# Side-chain swaps in a minibinder against DNA-3-methyladenine glycosylase II

The target was DNA-3-methyladenine glycosylase II from Idiomarina.

Target sequence: MKTTPAIVRQHLIDTQPGIDLLLLQLPERGLLAASETPVIEALPRIIIRQMLSLKASATIIERAEQKAKALGVGRIAYIPAEELTGCGVSRSKAAAINSVAHCHQTQPERIDAWSQMNSADLIKDVTQLKGIGPWTASILAMFHFAHEDLFPIQDSSLRKAMSLLKDQDILIIPERAQPYRSYLACYLWDMLDQARL

Starting binder: MPERLYRELDEIGKLPTIEEKARALAEVFMENASGDPDDEDAAEDWLISNAQFLAEELEAHPDESPKQIYLNQLERR

Modelled complex:
């Protein structure tokens, strides 16, 4: 049986009692697709975006891109930590980005293997990098590697969405959404983005 | 949901200093942003950094309320 956006959305309706009206008011989400962007480009940007607004993250990433060009290092990952903080990247994010750069330079085969790992193994390996937690690993898995069955329960906005839905007597049970938990997360984020909750 | 958020943003506008407004705005953004708020060491570092960014935005736009600064942050340019 071939997975389609409609099959996924119907599965979420079937497994999350009461969500149907809210979910059907949203544009149907297409299936996740693996990114062609190198991990060394994608992962630092995921790190920067954490807990930032859309505008703040775009602004800070643009500053970092200009800094990489000015320094001649070519990639955000290779900007020294003190220069990253000058762009508005927090100290902990700058350290995490530097650990990604170190891993890329010293263990490129480790990073190359990530595309072959299941979700649990990927998250375990990625979180061994200093300063990188389960949220960052989950975002990489979901949106860079198109893993379809992850619900990053740590995420502040997903917790907010679940709380707001609970106030409406809609109890979200992510485990029931298997094997499409990533899509449940995406639709909950969409509900917040479109002020549906 | 916008009503409760907007009331909170209006209350932030009453705070006496840019620093206080920026910190309160950063807390609101972090409640609604994607990320893990329970990474205790990192979360405090993120809040400080976000507040510094928002203080810059408030200073750059002195005629805009914290509500307008919040709404501007939701737009990609």
């Amino acid at each position: 049986m071939k997975t389609t956006p409609a099959i996924v959305r119907q599965h979420l309706i079937d497994t999350q009692p009461g969500i149907d009206l809210l979910l059907l008011q949203l544009p149907e989400r297409g299936l996740l697709a693996a990114s062609e962007t190198p991990v060394i480009e994608a992962l630092p940007r995921i790190i920067i975006r954490q807990m930032l607004s859309l505008k703040a993250s775009a602004t800070i990433i643009e500053r970092a891109e200009q800094k990489a060009k000015a320094l001649g290092v070519g990639r955000i990952a290779y900007i020294p930590a003190e220069e990253l903080t000058g762009c508005g990247v927090s100290r902990s994010k700058a350290a995490a980005i530097n650990s990604v750069a170190h891993c890329h330079q010293t263990q490129p085969e480790r990073i190359d293997a990530w595309s072959q790992m299941n979700s649990a193994d990927l998250i375990k390996d990625v979180t061994q990098l200093k300063g990188i937690g389960p949220w960052t690993a989950s975002i990489l898995a979901m949106f860079h590697f198109a893993h379809e069955d992850l619900f990053p329960i740590q995420d502040s906005s997903l917790r907010k969405a679940m709380s707001l839905l609970k106030d409406q007597d809609i109890l979200i049970i992510p485990e029931r959404a298997q094997p499409y938990r990533s899509y449940l997360a995406c639709y909950l984020w969409d509900m917040l983005d479109q002020a549906r909750l | 949901m916008p009503e409760r958020l907007y009331r909170e943003l209006d209350e932030i506008g009453k705070l006496p200093t840019i620093e206080e407004k920026a910190r309160a705005l950063a807390e609101v953004f972090m409640e609604n942003a994607s990320g893990d708020p329970d990474d205790e060491d990192a979360a405090e570092d993120w809040l400080i950094s976000n507040a510094q960014f928002l203080a810059e935005e408030l200073e750059a736009h002195p005629d805009e309320s914290p509500k307008q600064i919040y709404l501007n942050q939701l737009e990609r340019r």

Every structure and binding outcome below was computed rather than measured.

## Step 1: D36T+F53L+N72W

In the starting binder, loop residue Asp36 lay against target Gln154 and hydrogen-bonded through its backbone to target Gln50. Binder Phe53, on helix 3, covered target Ala56 and Thr59, while Asn72, on helix 4, grazed target Lys55.

These swaps were predicted to strongly disfavor binding, so the start remained the reference. No reliable pose emerged. Leucine may have covered the target helix less well than a ring, but that swap was not isolated.

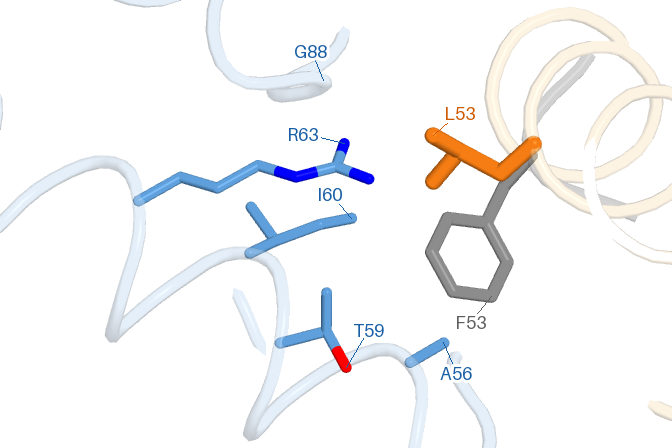
F53L overlaid on the earlier pose, with the old side chain gray, the new one orange and target residues, including Ala56 and Thr59, blue. These views use one predicted model apiece and draw its polar contacts as dashes; some don't hold up in repeat predictions, and the text doesn't count them.

## Step 2: W46F+F53L+Q73I

Binder Trp46, on helix 3, rested against target Gln50, Met51 and Lys93 and hydrogen-bonded to Ser92. Binder Gln73, on helix 4, bonded to target Ser53 and the Lys55 backbone, and Phe53 covered target Ala56 and Thr59.

The prediction was a large regression from the reference. The binder could not be placed with confidence, leaving the responsible swap unclear.

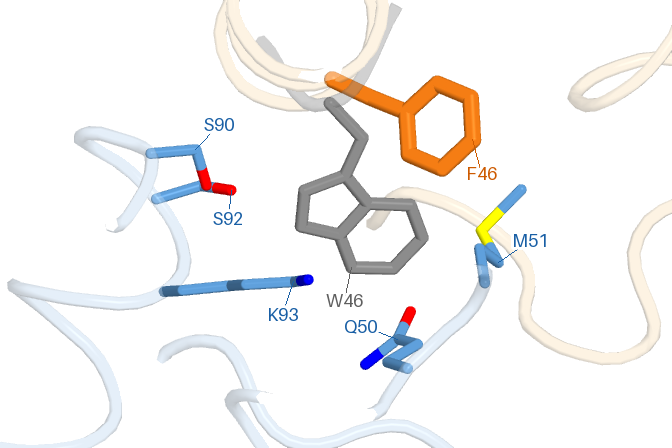
W46F beside target Gln50, Met51, Ser92 and Lys93.

## Step 3: E31S+A33L+A42S

Binder Ala33, in the loop, touched target Met51 and shared a backbone hydrogen bond with target Ser157. On the flanking helices, Glu31 and Ala42 only brushed target Lys160 and Ser92, respectively.

The trio appeared beneficial to predicted binding and became the reference. Binder Leu33 spread across target Met51, Leu52 and Ser53, its backbone bonding to Ser156, while the new serines made little contact. Binder Pro37 reached target Met51, and binder Arg76 gained a salt bridge to target Asp193, although Glu57 lost its bridge to target Lys55. Extra nonpolar contact plausibly contributed.

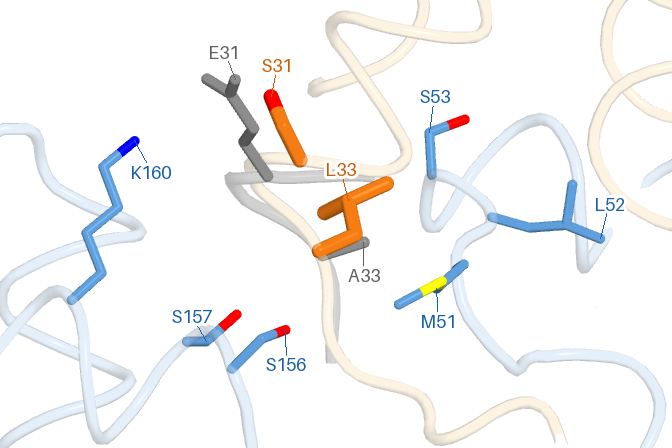
A33L+E31S with target Met51, Leu52, Ser53 and Lys160.

## Step 4: M30I+S34N+E56M

Binder Met30, on helix 2, leaned on target Met51. Loop residue Ser34 bonded to that residue's backbone and to target Asp155 and Ser157, and touched Trp135. Binder Glu56 formed a salt bridge with target Arg63.

Introduced into the binder, these swaps severely compromised the expected affinity. No dependable pose remained. Methionine cannot form a salt bridge, and asparagine may have been too large for the serine's polar niche.

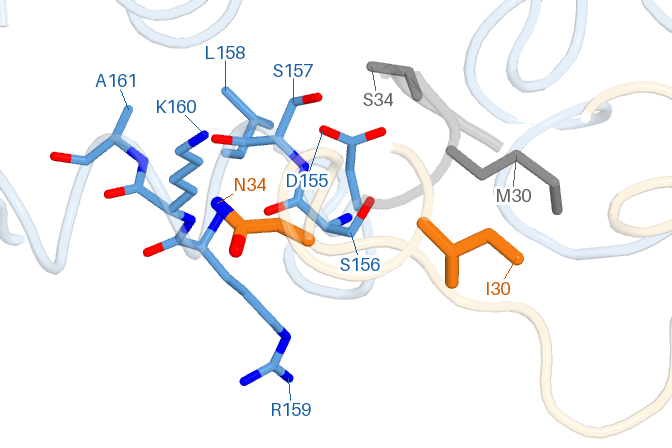
S34N+M30I overlaid on the earlier pose near target Asp155, Ser157 and Lys160.

## Step 5: D45E+W46F+F53L

Binder Asp45 hydrogen-bonded to target Ser90 and Ser92 and to the backbone of Arg91 and Ser92. Further along helix 3, Trp46 met target Gln50, Met51, Ser92 and Lys93, and Phe53 met target Ala56, Thr59 and Ile60.

The combination was a heavy loss for modelled binding, and its placement was uncertain. Aspartate suits the exposed backbone NH groups at the start of a helix, as here, so glutamate's extra carbon may have spoiled the fit.

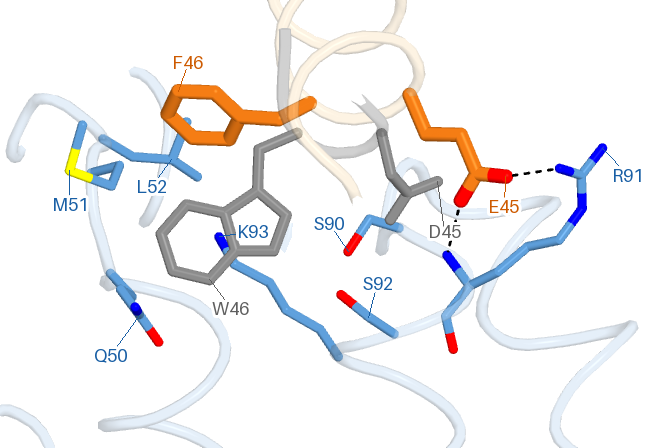
D45E+W46F with target Met51, Ser90, Arg91 and Ser92.

## Step 6: M30L+N32Q+S34L

Binder Met30 touched target Met51, and Asn32, on the same helix, bonded to target Ser157 and Lys160. Binder Ser34 bonded to target Met51, Asp155 and Ser157.

The computed consequence was much worse binding, again without a trustworthy pose. Leucine has no hydroxyl to offer target Asp155, which is one possible cause.

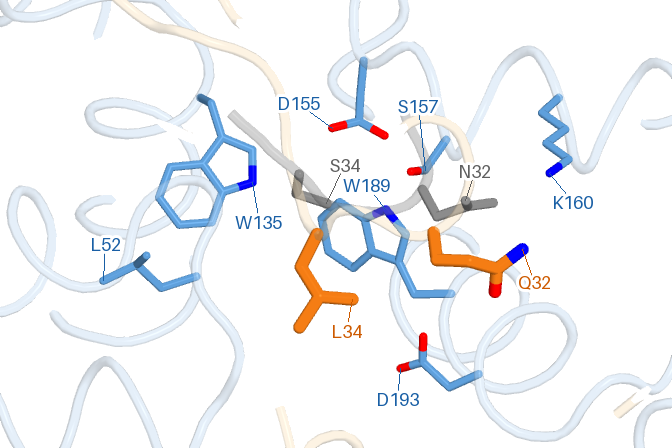
S34L+N32Q near target Trp135, Asp155, Ser157 and Lys160.

## Step 7: L33W+W46L+F53I

Binder Leu33 and Trp46 both pressed on target Met51 and its neighbors, while binder Phe53 lay over target Ala56, Thr59 and Ile60.

Together the swaps sharply disfavored predicted binding. No clear arrangement was found. Tryptophan may have crowded the loop while the smaller aliphatic side chains left gaps along helix 3.

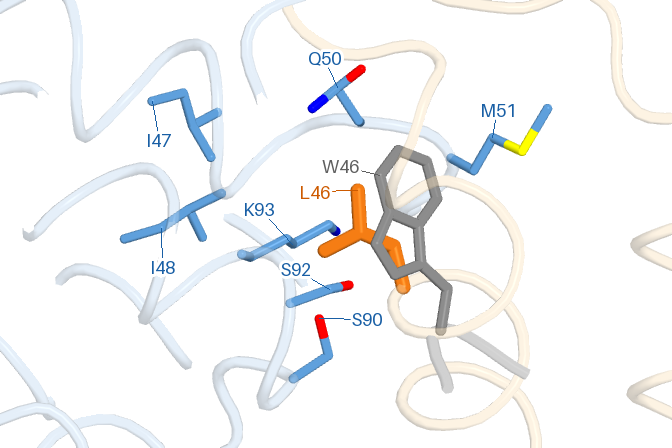
W46L overlaid on the earlier pose among target Gln50, Met51 and Lys93.

## Step 8: G35M+D36S+S49I

In the binder's loop, Gly35 sat lightly among target Met51, Trp135, Asp155 and Ser156, and the Asp36 backbone bonded to target Gln50. Binder Ser49, on helix 3, bonded to the target's Gly88 backbone and touched Ser90.

This variant was predicted to fall far behind the reference. The pose moved, with binder Met35 against target Met51 and Trp135 and binder Ile49 against target Leu52. Hydrogen bonds from binder Ser34 to target Met51 and binder Asp45 to target Ser90 disappeared. The added greasy contact apparently could not repay the disturbed polar anchors.

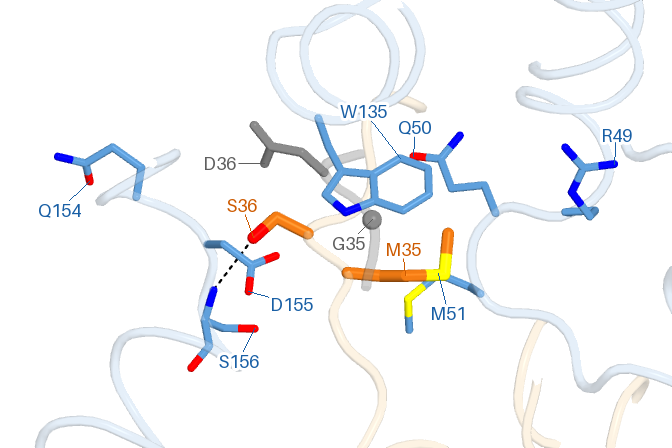
G35M+D36S with target Gln50, Met51, Trp135 and Ser156.

## Step 9: F29I+D45P+R76M

Binder Phe29, on helix 2, skimmed target Ser53, and Asp45 gripped target Ser90 through Ser92. Near the binder's tail, Arg76 touched target Leu54 and paired with Asp193.

The set appeared highly detrimental to computed binding and gave no credible pose. Proline lacks the carboxylate and can distort a helix, while methionine lacks arginine's charge, so either could have contributed.

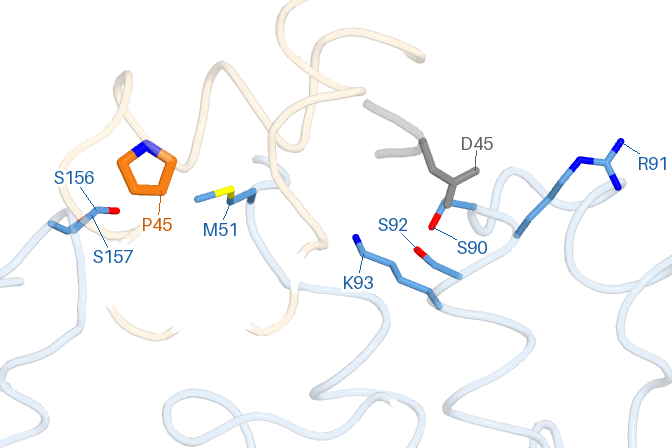
D45P overlaid on the earlier pose beside target Ser90, Arg91 and Ser92.

## Step 10: D38T+W46T+S49Q

Binder Asp38, in the loop, hardly reached target Gly131. Binder Trp46 nestled among target Gln50, Met51 and Lys93, and Ser49 bonded to the target's Gly88 backbone.

With these swaps, predicted affinity was compromised. The binder shifted, placing Thr46 on target Met51 and Leu52. Its Gln49 kept the Gly88 bond and its Thr38 bonded to target Ser92, but Asp45 let go of target Ser90. Removing the large ring probably let the binder settle less favorably, despite fresh hydrogen bonds.

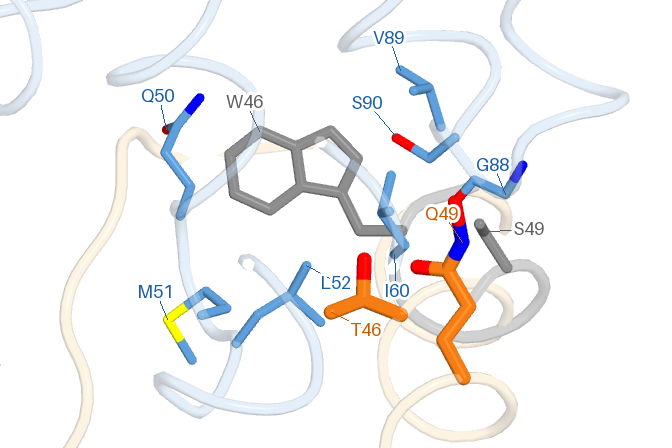
W46T+S49Q with target Met51, Leu52, Gly88 and Ser90.

## Step 11: L33A+D36H+W46F

Binder Leu33 spanned target Met51 through Ser53, and Asp36 offered only a backbone bond to target Gln50. Binder Trp46 combined its packing with a hydrogen bond to target Ser92.

This was a gain for modelled binding and became the reference. Binder His36 kept the backbone bond, lay against target Trp135 and Gln154, and bonded to the Gln154 backbone. Binder Phe46 still met target Gln50, Met51 and Lys93, and Ala33 still touched target Met51. The binder's Glu57 salt bridge returned as its Arg76 bridge went.

Histidine's polar ring likely suited a spot with both aromatic and hydrogen-bonding partners. Tryptophan's hydrogen bond was dispensable here, which pointed suspicion at the companions of W46F in steps 2 and 5.

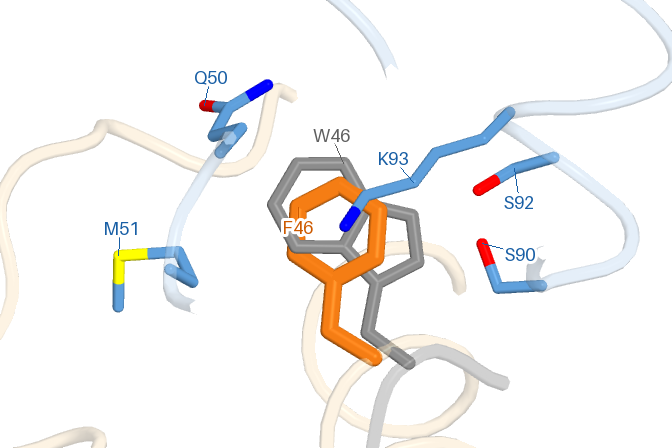
W46F among target Gln50, Met51, Ser92 and Lys93.

## Step 12: N32K+F46I+R76E

Binder Asn32 bonded to target Lys160, Phe46 sat against target Gln50, Met51 and Lys93, and Arg76 rested on target Leu54.

Predicted binding worsened greatly. Binder Lys32 found no stable partner, Ile46 no longer reached target Gln50, and Glu76 only grazed target Met51. Binder His36 also lost its bond to target Gln50. Likely causes included the missing ring and repulsion from target Lys160 and Asp193.

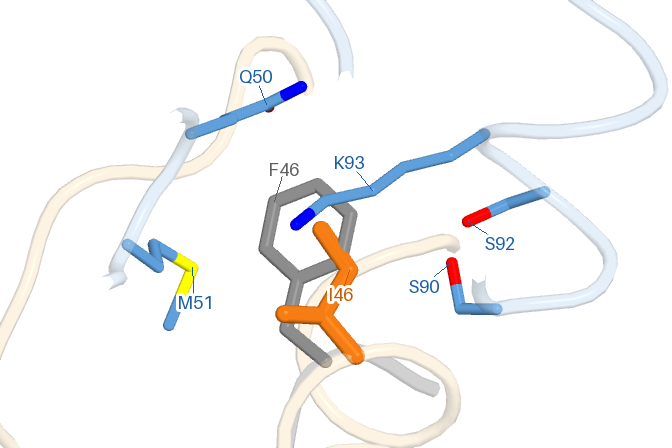
F46I beside target Gln50, Met51 and Lys93.

## Step 13: S34F+G35D+Q73F

Binder Ser34 bonded to target Met51 and Asp155, the Gly35 backbone to target Asp155 and Ser156, and Gln73 to target Ser53 and Lys55.

These swaps were computed to disfavor binding heavily, and no pose could be trusted. The loop probably lacked room for the larger side chains, and a new carboxylate near target Asp155 may have added repulsion.

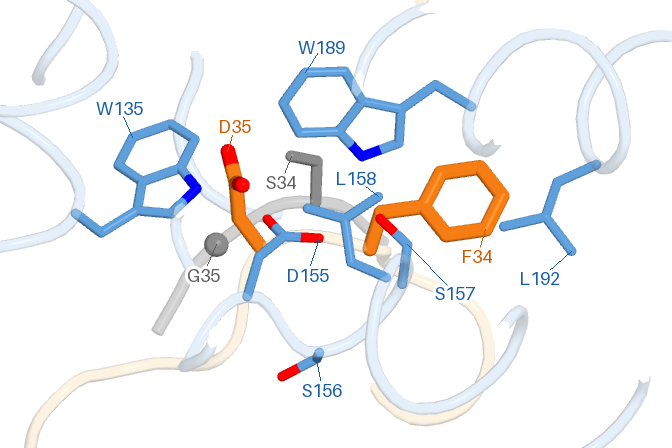
G35D+S34F overlaid on the earlier pose near target Trp135, Asp155 and Ser156.

## Step 14: D45N+F53H+L74V

Binder Asp45 held target Ser90 through Ser92, and Phe53 covered target Ala56, Thr59 and Ile60. Binder Leu74, on helix 4, just reached target Leu54.

The prediction was a steep regression from the reference, with the placement unresolved. D45N and F53H roughly preserved shape, suggesting that charge at the first site or hydrophobicity at the second mattered.

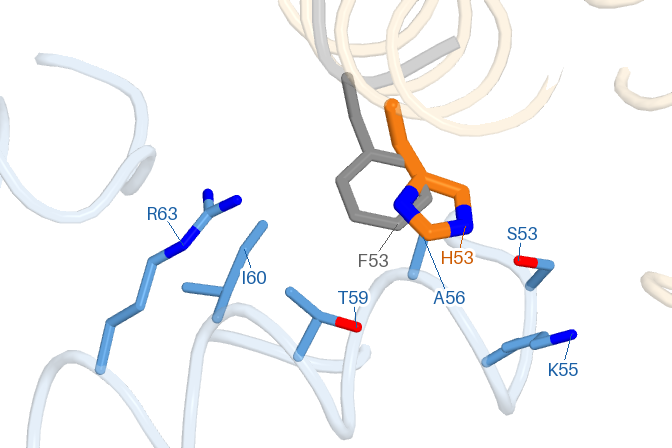
F53H facing target Ala56, Thr59, Ile60 and Arg63.

## Step 15: A33L+G35I+Q73N

Binder Ala33 touched target Met51, the Gly35 backbone bonded to target Asp155 and Ser156, and Gln73 bonded to target Ser53 and Lys55.

The swaps appeared very harmful to expected binding. All three new residues made only glancing contact, and binder Ser34 and His36 lost their backbone bonds to target Met51 and Gln50. Since Leu33 had been accommodated before, the likelier causes were isoleucine prying the loop away and asparagine's shorter reach.

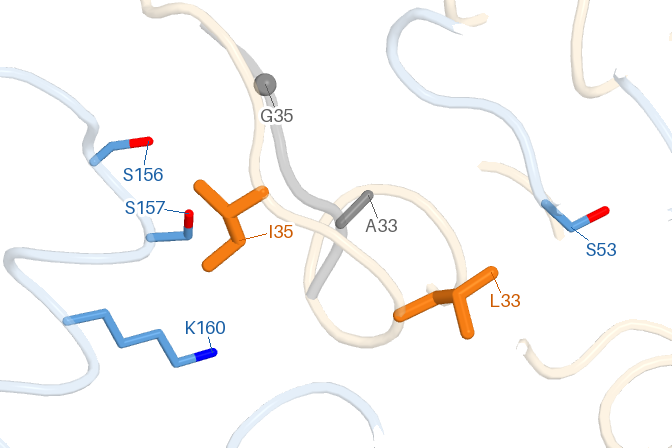
G35I+A33L near target Ser53, Ser156 and Ser157, with the old binder overlaid on the new pose.

## Step 16: F29L+S42A+N50Y

Binder Phe29 rested on target Ser53, and Ser42 brushed target Ser92. Binder Asn50, on helix 3, had bonded to the target's Met51 backbone.

Introduced together, the swaps improved predicted affinity and were kept. Binder Tyr50 lay against target Leu52 and Ala56 and hydrogen-bonded to both the side chain and backbone of Ser53. Binder Phe53 also reached target Arg63, whereas Leu29 and Ala42 made little contact. Tyrosine was the likeliest contributor, since its ring and hydroxyl suited this mixed surface, though it was not tested alone.

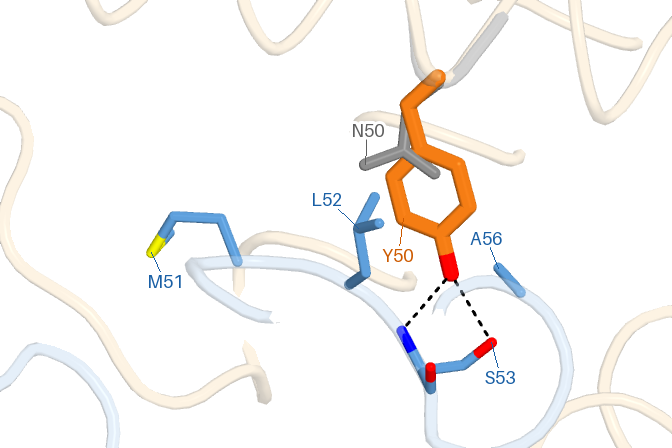
N50Y with target Met51, Leu52, Ser53 and Ala56.

## The resulting design: F29L+E31S+D36H+W46F+N50Y

The best design came from step 16 and built on steps 3 and 11, with positions 33 and 42 back at alanine. It was predicted to bind far better than the start, with a confidently modelled interface.

Final binder: MPERLYRELDEIGKLPTIEEKARALAEVLMSNASGHPDDEDAAEDFLISYAQFLAEELEAHPDESPKQIYLNQLERR

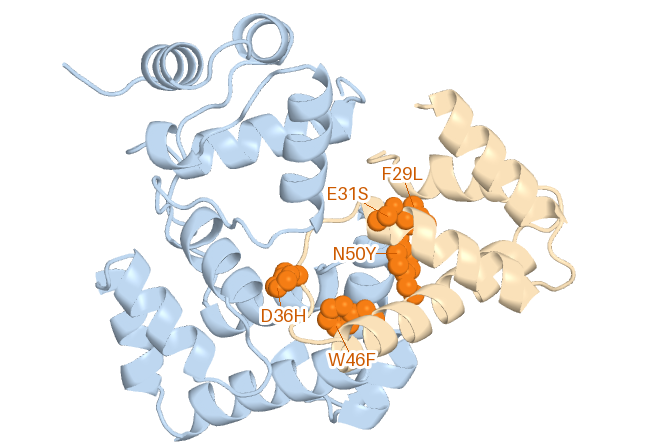
The final complex, with the target pale blue, the binder pale orange and side chains that differ from the start as orange spheres.

## What the predictions favored

Swaps always came in groups, so these preferences are inferences. In the binder's loop, the predictions favored small Ser34 and Gly35, which brought the chain close to target Met51, Asp155 and Ser156, followed by His36 against target Trp135 and Gln154. Position 33 accepted alanine or leucine.

On helix 3, they favored Asp45 at target Ser90 through Ser92, a small polar Ser49 at target Gly88, and three aromatics: phenylalanine or tryptophan at 46 beside target Met51, Tyr50 at target Leu52 and Ser53, and Phe53 over target Ala56, Thr59 and Ile60. Around this core, the best design kept Met30 on target Met51, Asn32 on target Lys160, Gln73 on target Ser53, and salt bridges from Glu56 and Arg76 to target Arg63 and Asp193.

The predictions went against designs that enlarged binder positions 34 or 35, removed the ring at 46, or replaced Asp45, Phe53 or Gln73, even with similar residues. They also argued against placing like charges together or trading the anchoring hydrogen bonds for extra nonpolar contact.